# Designing a minibinder against the ribonuclease VapC

Our target is the bacterial ribonuclease VapC: MARGSIKVPAGPLVLDSSCWLEVFGATDRAKLYQNAAADPTLLVVPVVTLYEVYKTLRRIRDASIASRAAAYMQQGDVVELDAALCLAAADNGLPFADSLIYATALARGATLWTQDAHFDGLPGVKYFPKS

We start from this 64-residue minibinder: GGSPEAQIEKRKELKRLAKKIEFLKLLIEAFKIKGSGPDEQEMIADLKQNLKETQEAYARVAAL

Modelled complex:
């Protein structure tokens, strides 16, 4: 397949916080996710992911990059928390932030892209292992 | 075309391309701030080419 390019799915897509951070943190793995991140019309953004990406970029970069990344992410479908979503998340057996991210993906029928092994093998997940 | 449907599709495509241009510019800045190693320089060059192509696509669609 095309070197350095990952095919973006046709339907809605959630990028896990670490995937966003590869892109905006300009890591050697950014190329895996940058095409998916480049078109917000398909992106579903759990509000917890917005929080995690902004907080981390504030720490490892600066306020300017963090604010611009957060503004960009908000051009996608930002999904707020409500009681039903939180209860669905509490039932899925994942750690707190992961549980909310996965529940958001399921609520929107979105594919979840992630580097976190907690998600490997779950329905609707595309898992990108490190090394 | 000049149909209302074609004008709606044109505006949607221009918005999509404008967002991609914004994203590519942000990403180029992120790599420049990160550092100047050979891998970063190669990525910046690839991103700049993608930005140029996207800007050209925007101009073509805007002219329709």
């Amino acid at each position: 397949m095309a070197r350095g390019s990952i095919k973006v799915p046709a339907g809605p897509l959630v990028l896990d916080s670490s995937c966003w951070l590869e892109v905006f943190g300009a890591t050697d793995r950014a190329k895996l996710y940058q095409n998916a991140a480049a078109d917000p019309t398909l992106l579903v953004v759990p509000v917890v992911t917005l929080y995690e990406v902004y907080k981390t970029l504030r720490r490892i970069r600066d306020a300017s990059i963090a604010s611009r990344a957060a503004a960009y992410m908000q051009q996608g479908d930002v999904v707020e928390l409500d009681a039903a979503l939180c209860l669905a998340a509490a039932d899925n057996g994942l750690p707190f932030a992961d549980s909310l991210i996965y529940a958001t993906a399921l609520a929107r029928g979105a594919t979840l892209w992630t580097q976190d092994a907690h998600f490997d093998g779950l329905p609707g997940v595309k898992y990108f292992p490190k090394s | 075309g000049g149909s209302p449907e074609a004008q709606i599709e044109k505006r949607k495509e221009l918005k999509r391309l404008a967002k991609k241009i914004e994203f590519l510019k942000l990403l180029i800045e992120a790599f420049k701030i990160k550092g100047s190693g050979p891998d970063e320089q190669e990525m910046i060059a690839d991103l700049k080419q993608n930005l140029k192509e996207t800007q050209e696509a925007y101009a073509r669609v805007a002219a329709l």

Every structure and effect described here comes from a prediction model, and real binding may differ.

## The binder's first helix and the target loop around Asp28

Let's begin with F23I+L26N+E29F, for which predicted binding is reduced. All three changes lie in the binder's first helix: a ring gives way to a branched side chain, a leucine turns polar, and an acid turns aromatic. Neither the start nor this mutant has a reliable position on the target, so contacts cannot tell us why.

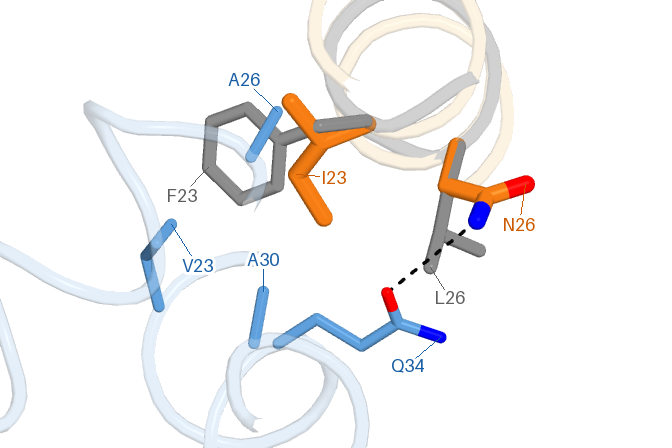
F23I and L26N near target Val23, Ala26, Ala30 and Gln34, with the old binder overlaid on the new pose, old side chains in gray, new ones in orange and target residues in blue. Each close-up shows one of several predicted models, with close polar atoms joined by dashes; the text counts only contacts that most of the models share.

Back on the starting sequence, A30E is also expected to hurt. It replaces a small first-helix side chain with a longer, charged one. The model still cannot place the binder with any certainty, so the cause stays open and we keep the alanine.

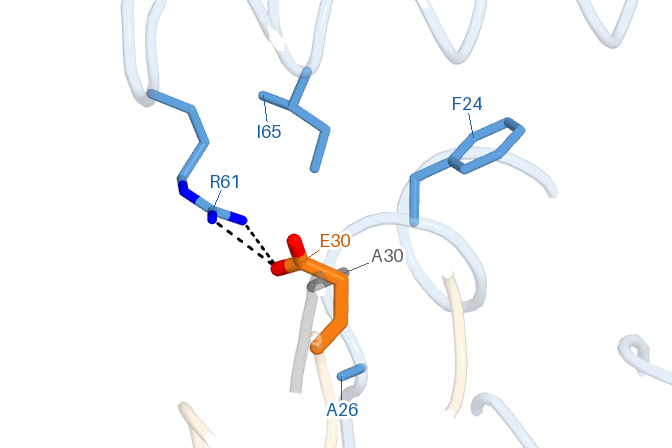
A30E with target Phe24, Ala26, Arg61 and Ile65.

Now D39Y, in the second helix, is predicted to stabilize the complex. We finally have a pose we can read: binder Tyr39 hydrogen-bonds to the backbone of target Thr27 and rests against target Asp28. The old aspartate would plausibly have been repelled by that acidic neighbor. This mutant becomes the parent sequence, the best design so far, on which we build and against which we compare.

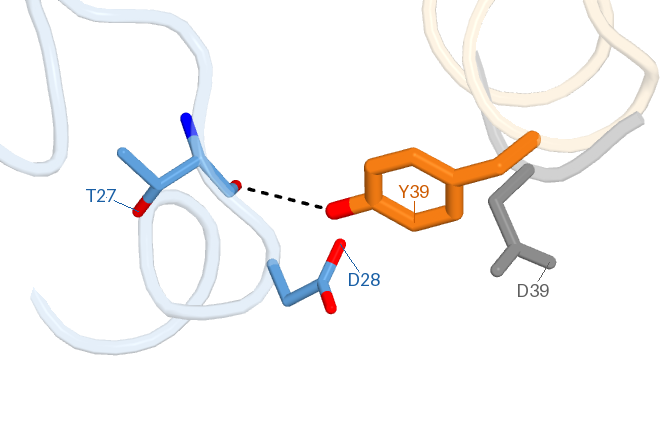
D39Y beside target Thr27 and Asp28.

With R16Y+E22Q+L27W, predicted binding is sharply reduced. In the parent sequence, binder Arg16 grazes target Asp39, binder Glu22 hydrogen-bonds to target Gln75, and binder Leu27 sits against target Val23 and Gln34. The mutant has no dependable pose. Tryptophan may be too bulky for the leucine's place, but we cannot separate the three changes.

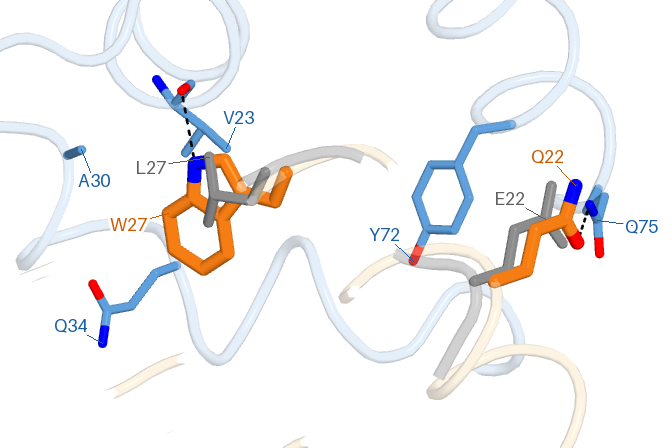
L27W and E22Q among target Val23, Ala30, Gln34, Tyr72 and Gln75.

Y39F leaves predicted binding essentially unchanged. Without the hydroxyl, the hydrogen bond to the target's Thr27 backbone disappears, while the ring lies against Thr27 and Asp28. That bond therefore seems dispensable. The parent sequence keeps its tyrosine.

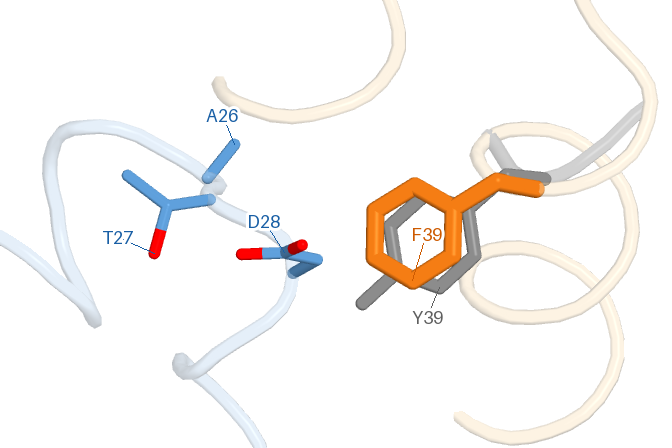
Y39F alongside target Ala26, Thr27 and Asp28.

## The surface around target Gln34

Next comes F23W, which is predicted to destabilize the complex severely. Look at what surrounds binder Phe23: target Val23, Phe24, Gln34, Ala37, Ala38 and Tyr72, a largely nonpolar pocket formed by helices. With tryptophan there, the model no longer settles on a placement. We can infer that the pocket suits a single ring better than a fused pair.

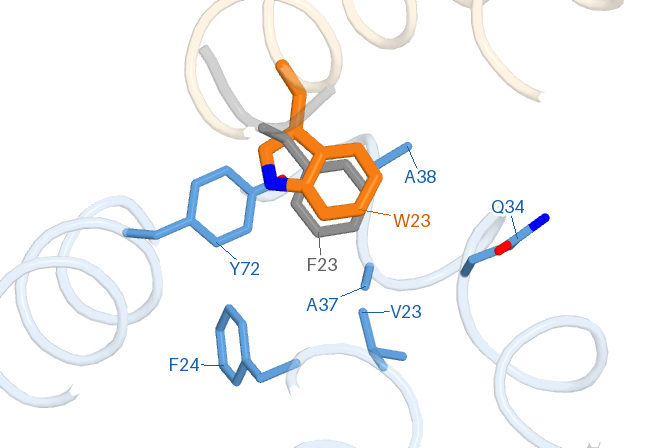
F23W amid target Val23, Phe24, Gln34, Ala37, Ala38 and Tyr72.

L47N, in the second helix, is expected to help a great deal. The leucine only brushes target Gln34, whereas the asparagine hydrogen-bonds to it. Amides can both donate and accept hydrogen bonds, which probably makes them good partners here. Elsewhere, binder Lys20 now meets target Ala38, and binder Tyr39 gains a hydrogen bond to the backbone of target Asp28. We carry Asn47 forward.

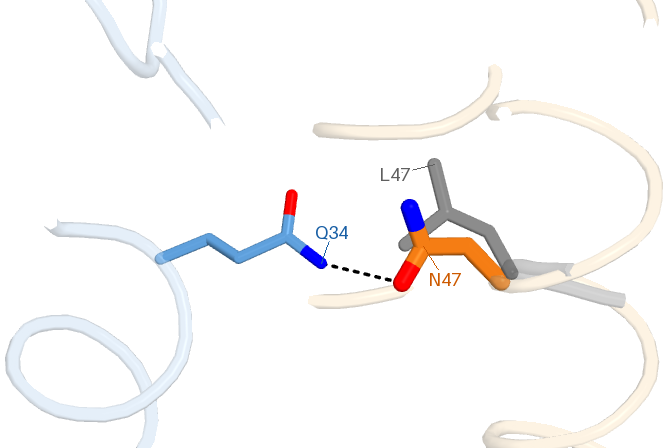
L47N next to target Gln34.

For L27Y+F31S+N47L, predicted binding is greatly reduced. In the parent sequence, binder Leu27 leans on target Val23 and Gln34, binder Phe31 covers target Ala26 and Ala30, and binder Asn47 bonds to target Gln34. The mutant cannot be placed reliably. Undoing L47N probably contributes, and enlarging position 27 or stripping the ring from position 31 may add to the cost.

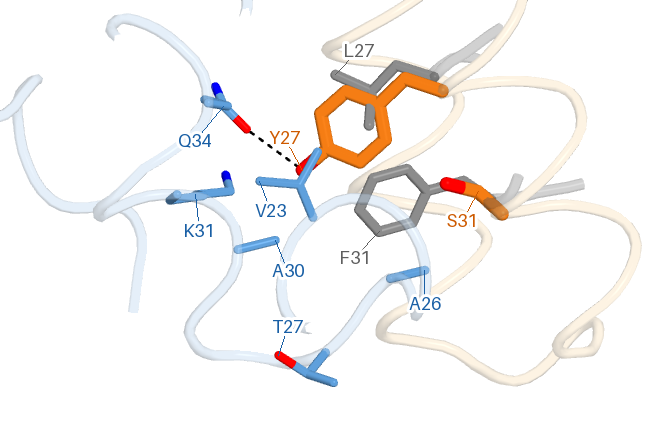
L27Y and F31S with target Val23, Ala26, Ala30 and Gln34.

K19A+L27I+Y39I leaves predicted binding about where it was. Binder Lys19 lies against target Pro40 and Gln75, which alanine only skims. At binder position 27, isoleucine keeps target Val23 and trades Gln34 for Phe24. Binder Ile39 gives up the tyrosine's hydrogen bonds and hardly reaches target Asp28. Meanwhile, binder Glu29 gains a salt bridge with target Arg68, and binder Lys34 stops packing against target Ala26.

Gains may offset losses, or perhaps what matters most at position 39 is being rid of the aspartate. The parent sequence stays.

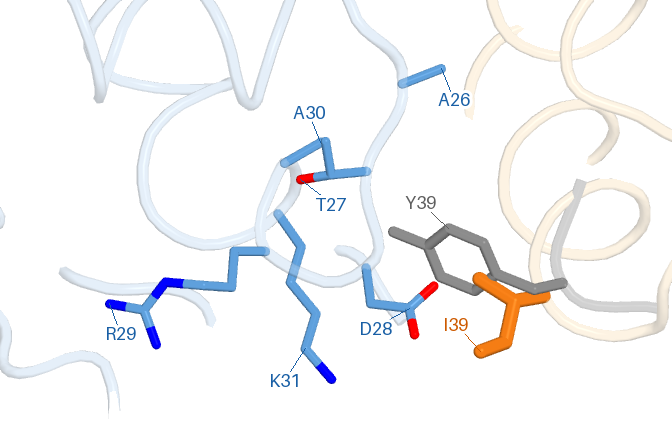
Y39I beside the target stretch from Ala26 to Lys31.

## The edges at target Ala38 and Ala26

With L24Y, predicted binding is improved. Binder Leu24, in the first helix, has no consistent partner on the target, but the longer tyrosine reaches target Ala38, and covering that methyl group may explain the gain. Binder Lys20 gives up its packing there, while binder Arg16 picks up target Pro40 and binder Glu29 picks up target Ile65. Tyr24 joins the parent sequence.

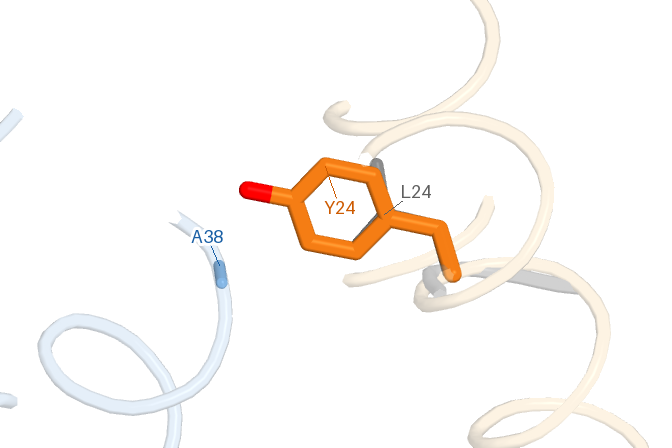
L24Y near target Ala38.

At the same position, Y24I is expected to hurt. Like leucine, isoleucine makes no lasting contact with the target. Binder Lys20 returns to target Ala38, but binder Arg16 leaves target Pro40, and binder Asn47 loses its hydrogen bond to target Gln34. Being nonpolar appears insufficient here without the reach of the ring, so we keep tyrosine.

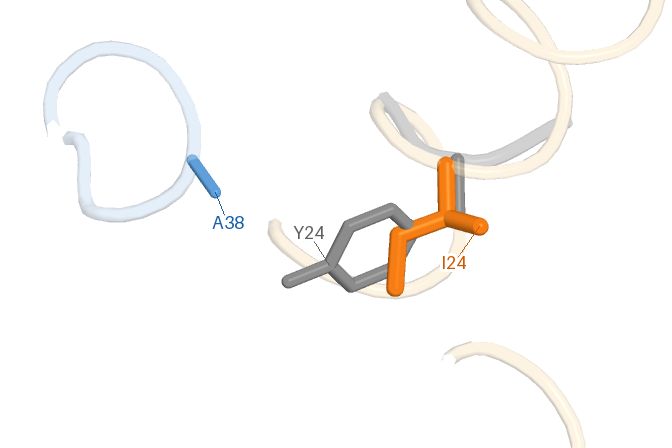
Y24I near target Ala38.

K34Y, toward the end of the first helix, makes little difference to predicted binding. The lysine touches target Ala26 and hydrogen-bonds to its backbone; the tyrosine instead lies against target Arg61 and Asp62, bonding to the latter. Binder Met43 gains target Ala30, but links to target Pro40, Ile65 and the Thr27 backbone are lost. It looks like an even trade, and Lys34 stays.

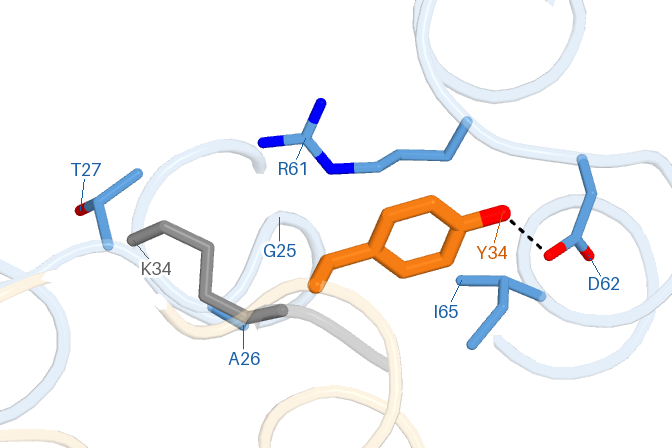
K34Y with target Ala26, Thr27, Arg61 and Asp62.

## The helical face around target Phe24

L26W is predicted to destabilize the complex. Both leucine and tryptophan contact target Phe24, Arg68 and Ala69, so the extra bulk finds no new partner. Notice, though, that binder Phe23, one helical turn away, loses target Phe24 and Gln34, and binder Arg16 loses target Pro40. The large ring may be nudging the helix out of place, at a cost that new contacts from binder Lys19 and Lys20 do not repay.

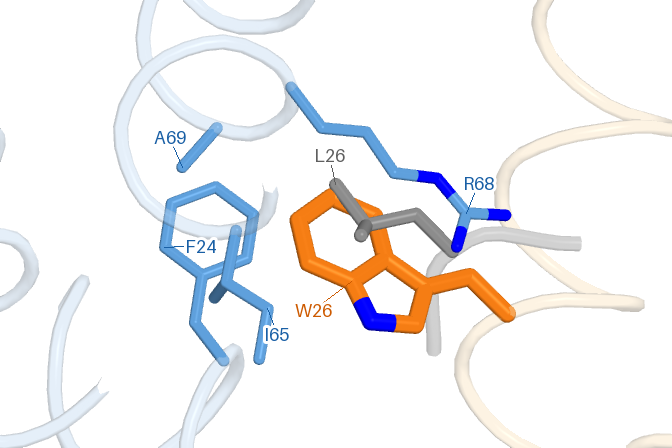
L26W among target Phe24, Ile65, Arg68 and Ala69.

F23W+A30M+N47Y is expected to hurt badly. Yet each new side chain looks well connected. Binder Trp23 keeps the phenylalanine's partners, adds target Trp20, and hydrogen-bonds to the backbone of target Gln34. Binder Met30 presses on target Phe24 and Ile65, where alanine only grazed the surface, and binder Tyr47 retains a hydrogen bond to target Gln34.

The losses are elsewhere: binder Arg16 no longer packs against target Pro40 and Thr41, nor binder Tyr24 against target Ala38. The added bulk may lift that end of the helix, so richer local contacts can mislead us.

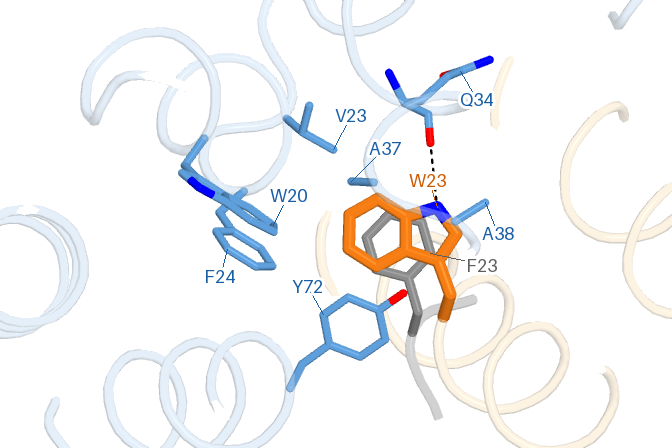
F23W amid target Trp20, Val23, Phe24, Gln34 and Tyr72.

With K20F+E29W+K34T, predicted binding is again strongly reduced. The parent sequence uses Lys20 and Lys34 to hydrogen-bond to the target backbone at Ala38 and Ala26, respectively, while binder Glu29 touches target Ile65 and forms a salt bridge with target Arg68. Replacing all three charged residues leaves no trustworthy pose, and we cannot say which change is responsible.

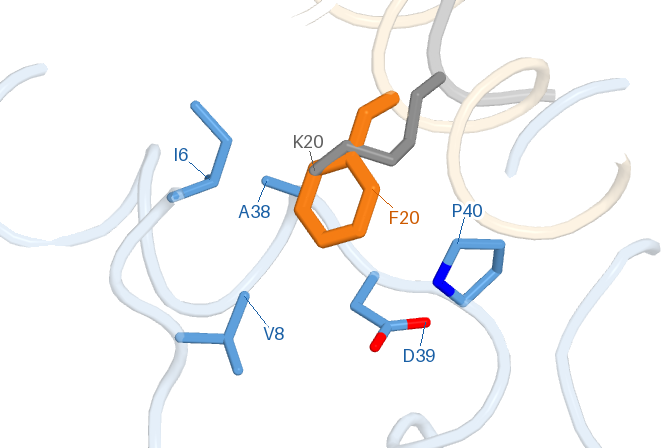
K20F with target Ile6, Val8, Ala38, Asp39 and Pro40.

## Target Gln34, Pro40 and their neighbors

N50F, in the second helix, is expected neither to help nor to hurt appreciably. The asparagine hydrogen-bonds to target Arg3, whereas the phenylalanine makes only glancing contact with target Gln34. Binder Leu27 gains target Phe24 as binder Arg16 loses target Pro40. The position seems tolerant, and we stay with Asn50.

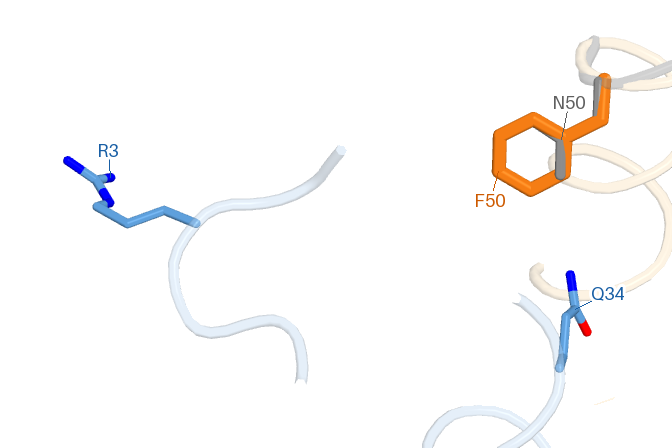
N50F with target Arg3 and Gln34.

For K20M+F23Y+E29V, predicted binding is improved. Binder Tyr23 keeps the phenylalanine's pocket contacts and adds a hydrogen bond to the backbone of target Gln34. Binder Met20 loses the lysine's bond to target Ala38, and binder Val29 loses the salt bridge with target Arg68; both now touch the target only lightly. Here too, binder Leu27 gains target Phe24 and binder Arg16 loses target Pro40.

Tyrosine is a tempting explanation, since it bonds to the same backbone as tryptophan with less bulk, but no mutant tests it alone. All three changes enter the parent sequence.

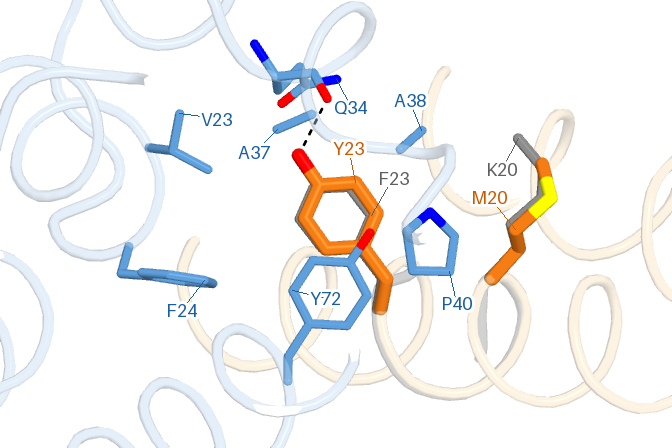
F23Y and K20M among target Phe24, Gln34, Ala38, Pro40 and Tyr72.

K19V is predicted to stabilize the complex. Valine keeps the lysine's contacts with target Pro40 and Gln75 and adds target Tyr72, while binder Arg16 settles back onto target Pro40. A compact, branched side chain probably suits the nonpolar faces of those rings, filling space that alanine scarcely reached. We keep Val19.

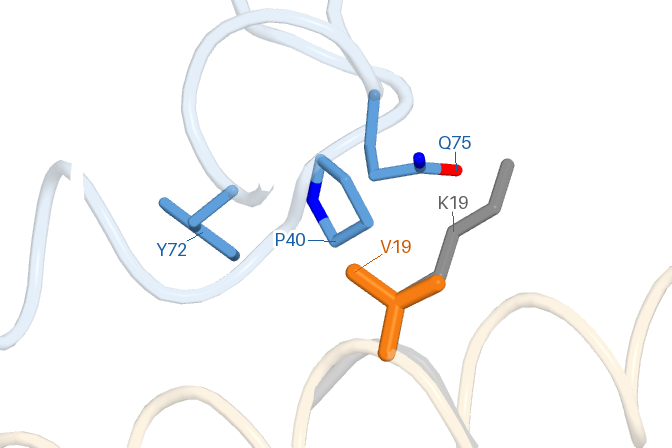
K19V beside target Pro40, Tyr72 and Gln75.

## The interface as a whole

The best design carries K19V+K20M+F23Y+L24Y+E29V+D39Y+L47N. Its predicted binding is greatly improved over the start, and the model is confident about its interface.

Here is its sequence: GGSPEAQIEKRKELKRLAVMIEYYKLLIVAFKIKGSGPYEQEMIADNKQNLKETQEAYARVAAL

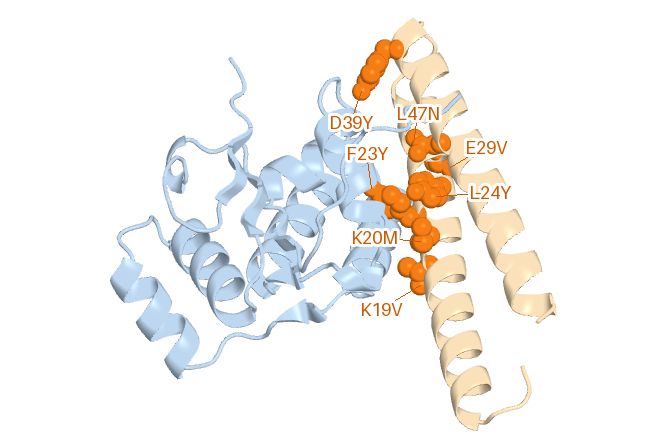
The whole final complex, with the target in pale blue, the binder in pale orange and side chains that differ from the start as orange spheres.

So what does VapC want from a binder? Along the first helix, the predictions favor a single aromatic ring at position 23, tyrosine in our best design, in the pocket lined by target Val23, Phe24, Gln34, Ala37, Ala38 and Tyr72. Around it they favor moderately sized nonpolar residues, binder Val19, Leu26 and Leu27, with binder Tyr24 reaching target Ala38. Binder Phe31 extends the surface over target Ala26 and Ala30, and binder Ile33 meets target Ile65. Polar contacts flank this patch: binder Arg16 forms a salt bridge with target Asp39, and binder Lys34 bonds to the backbone of target Ala26.

On the second helix, the predictions favor a small amide at position 47 to pair with target Gln34, and an uncharged residue at position 39, where tyrosine and phenylalanine do about equally well. Between them, binder Met43 rests on target Lys31 and Gln34.

They argue against aspartate at binder position 39, leucine at 47, a shorter aliphatic residue at 24, and tryptophan at 26 or, especially, 23. At the center of this interface, fit appears to matter more than size.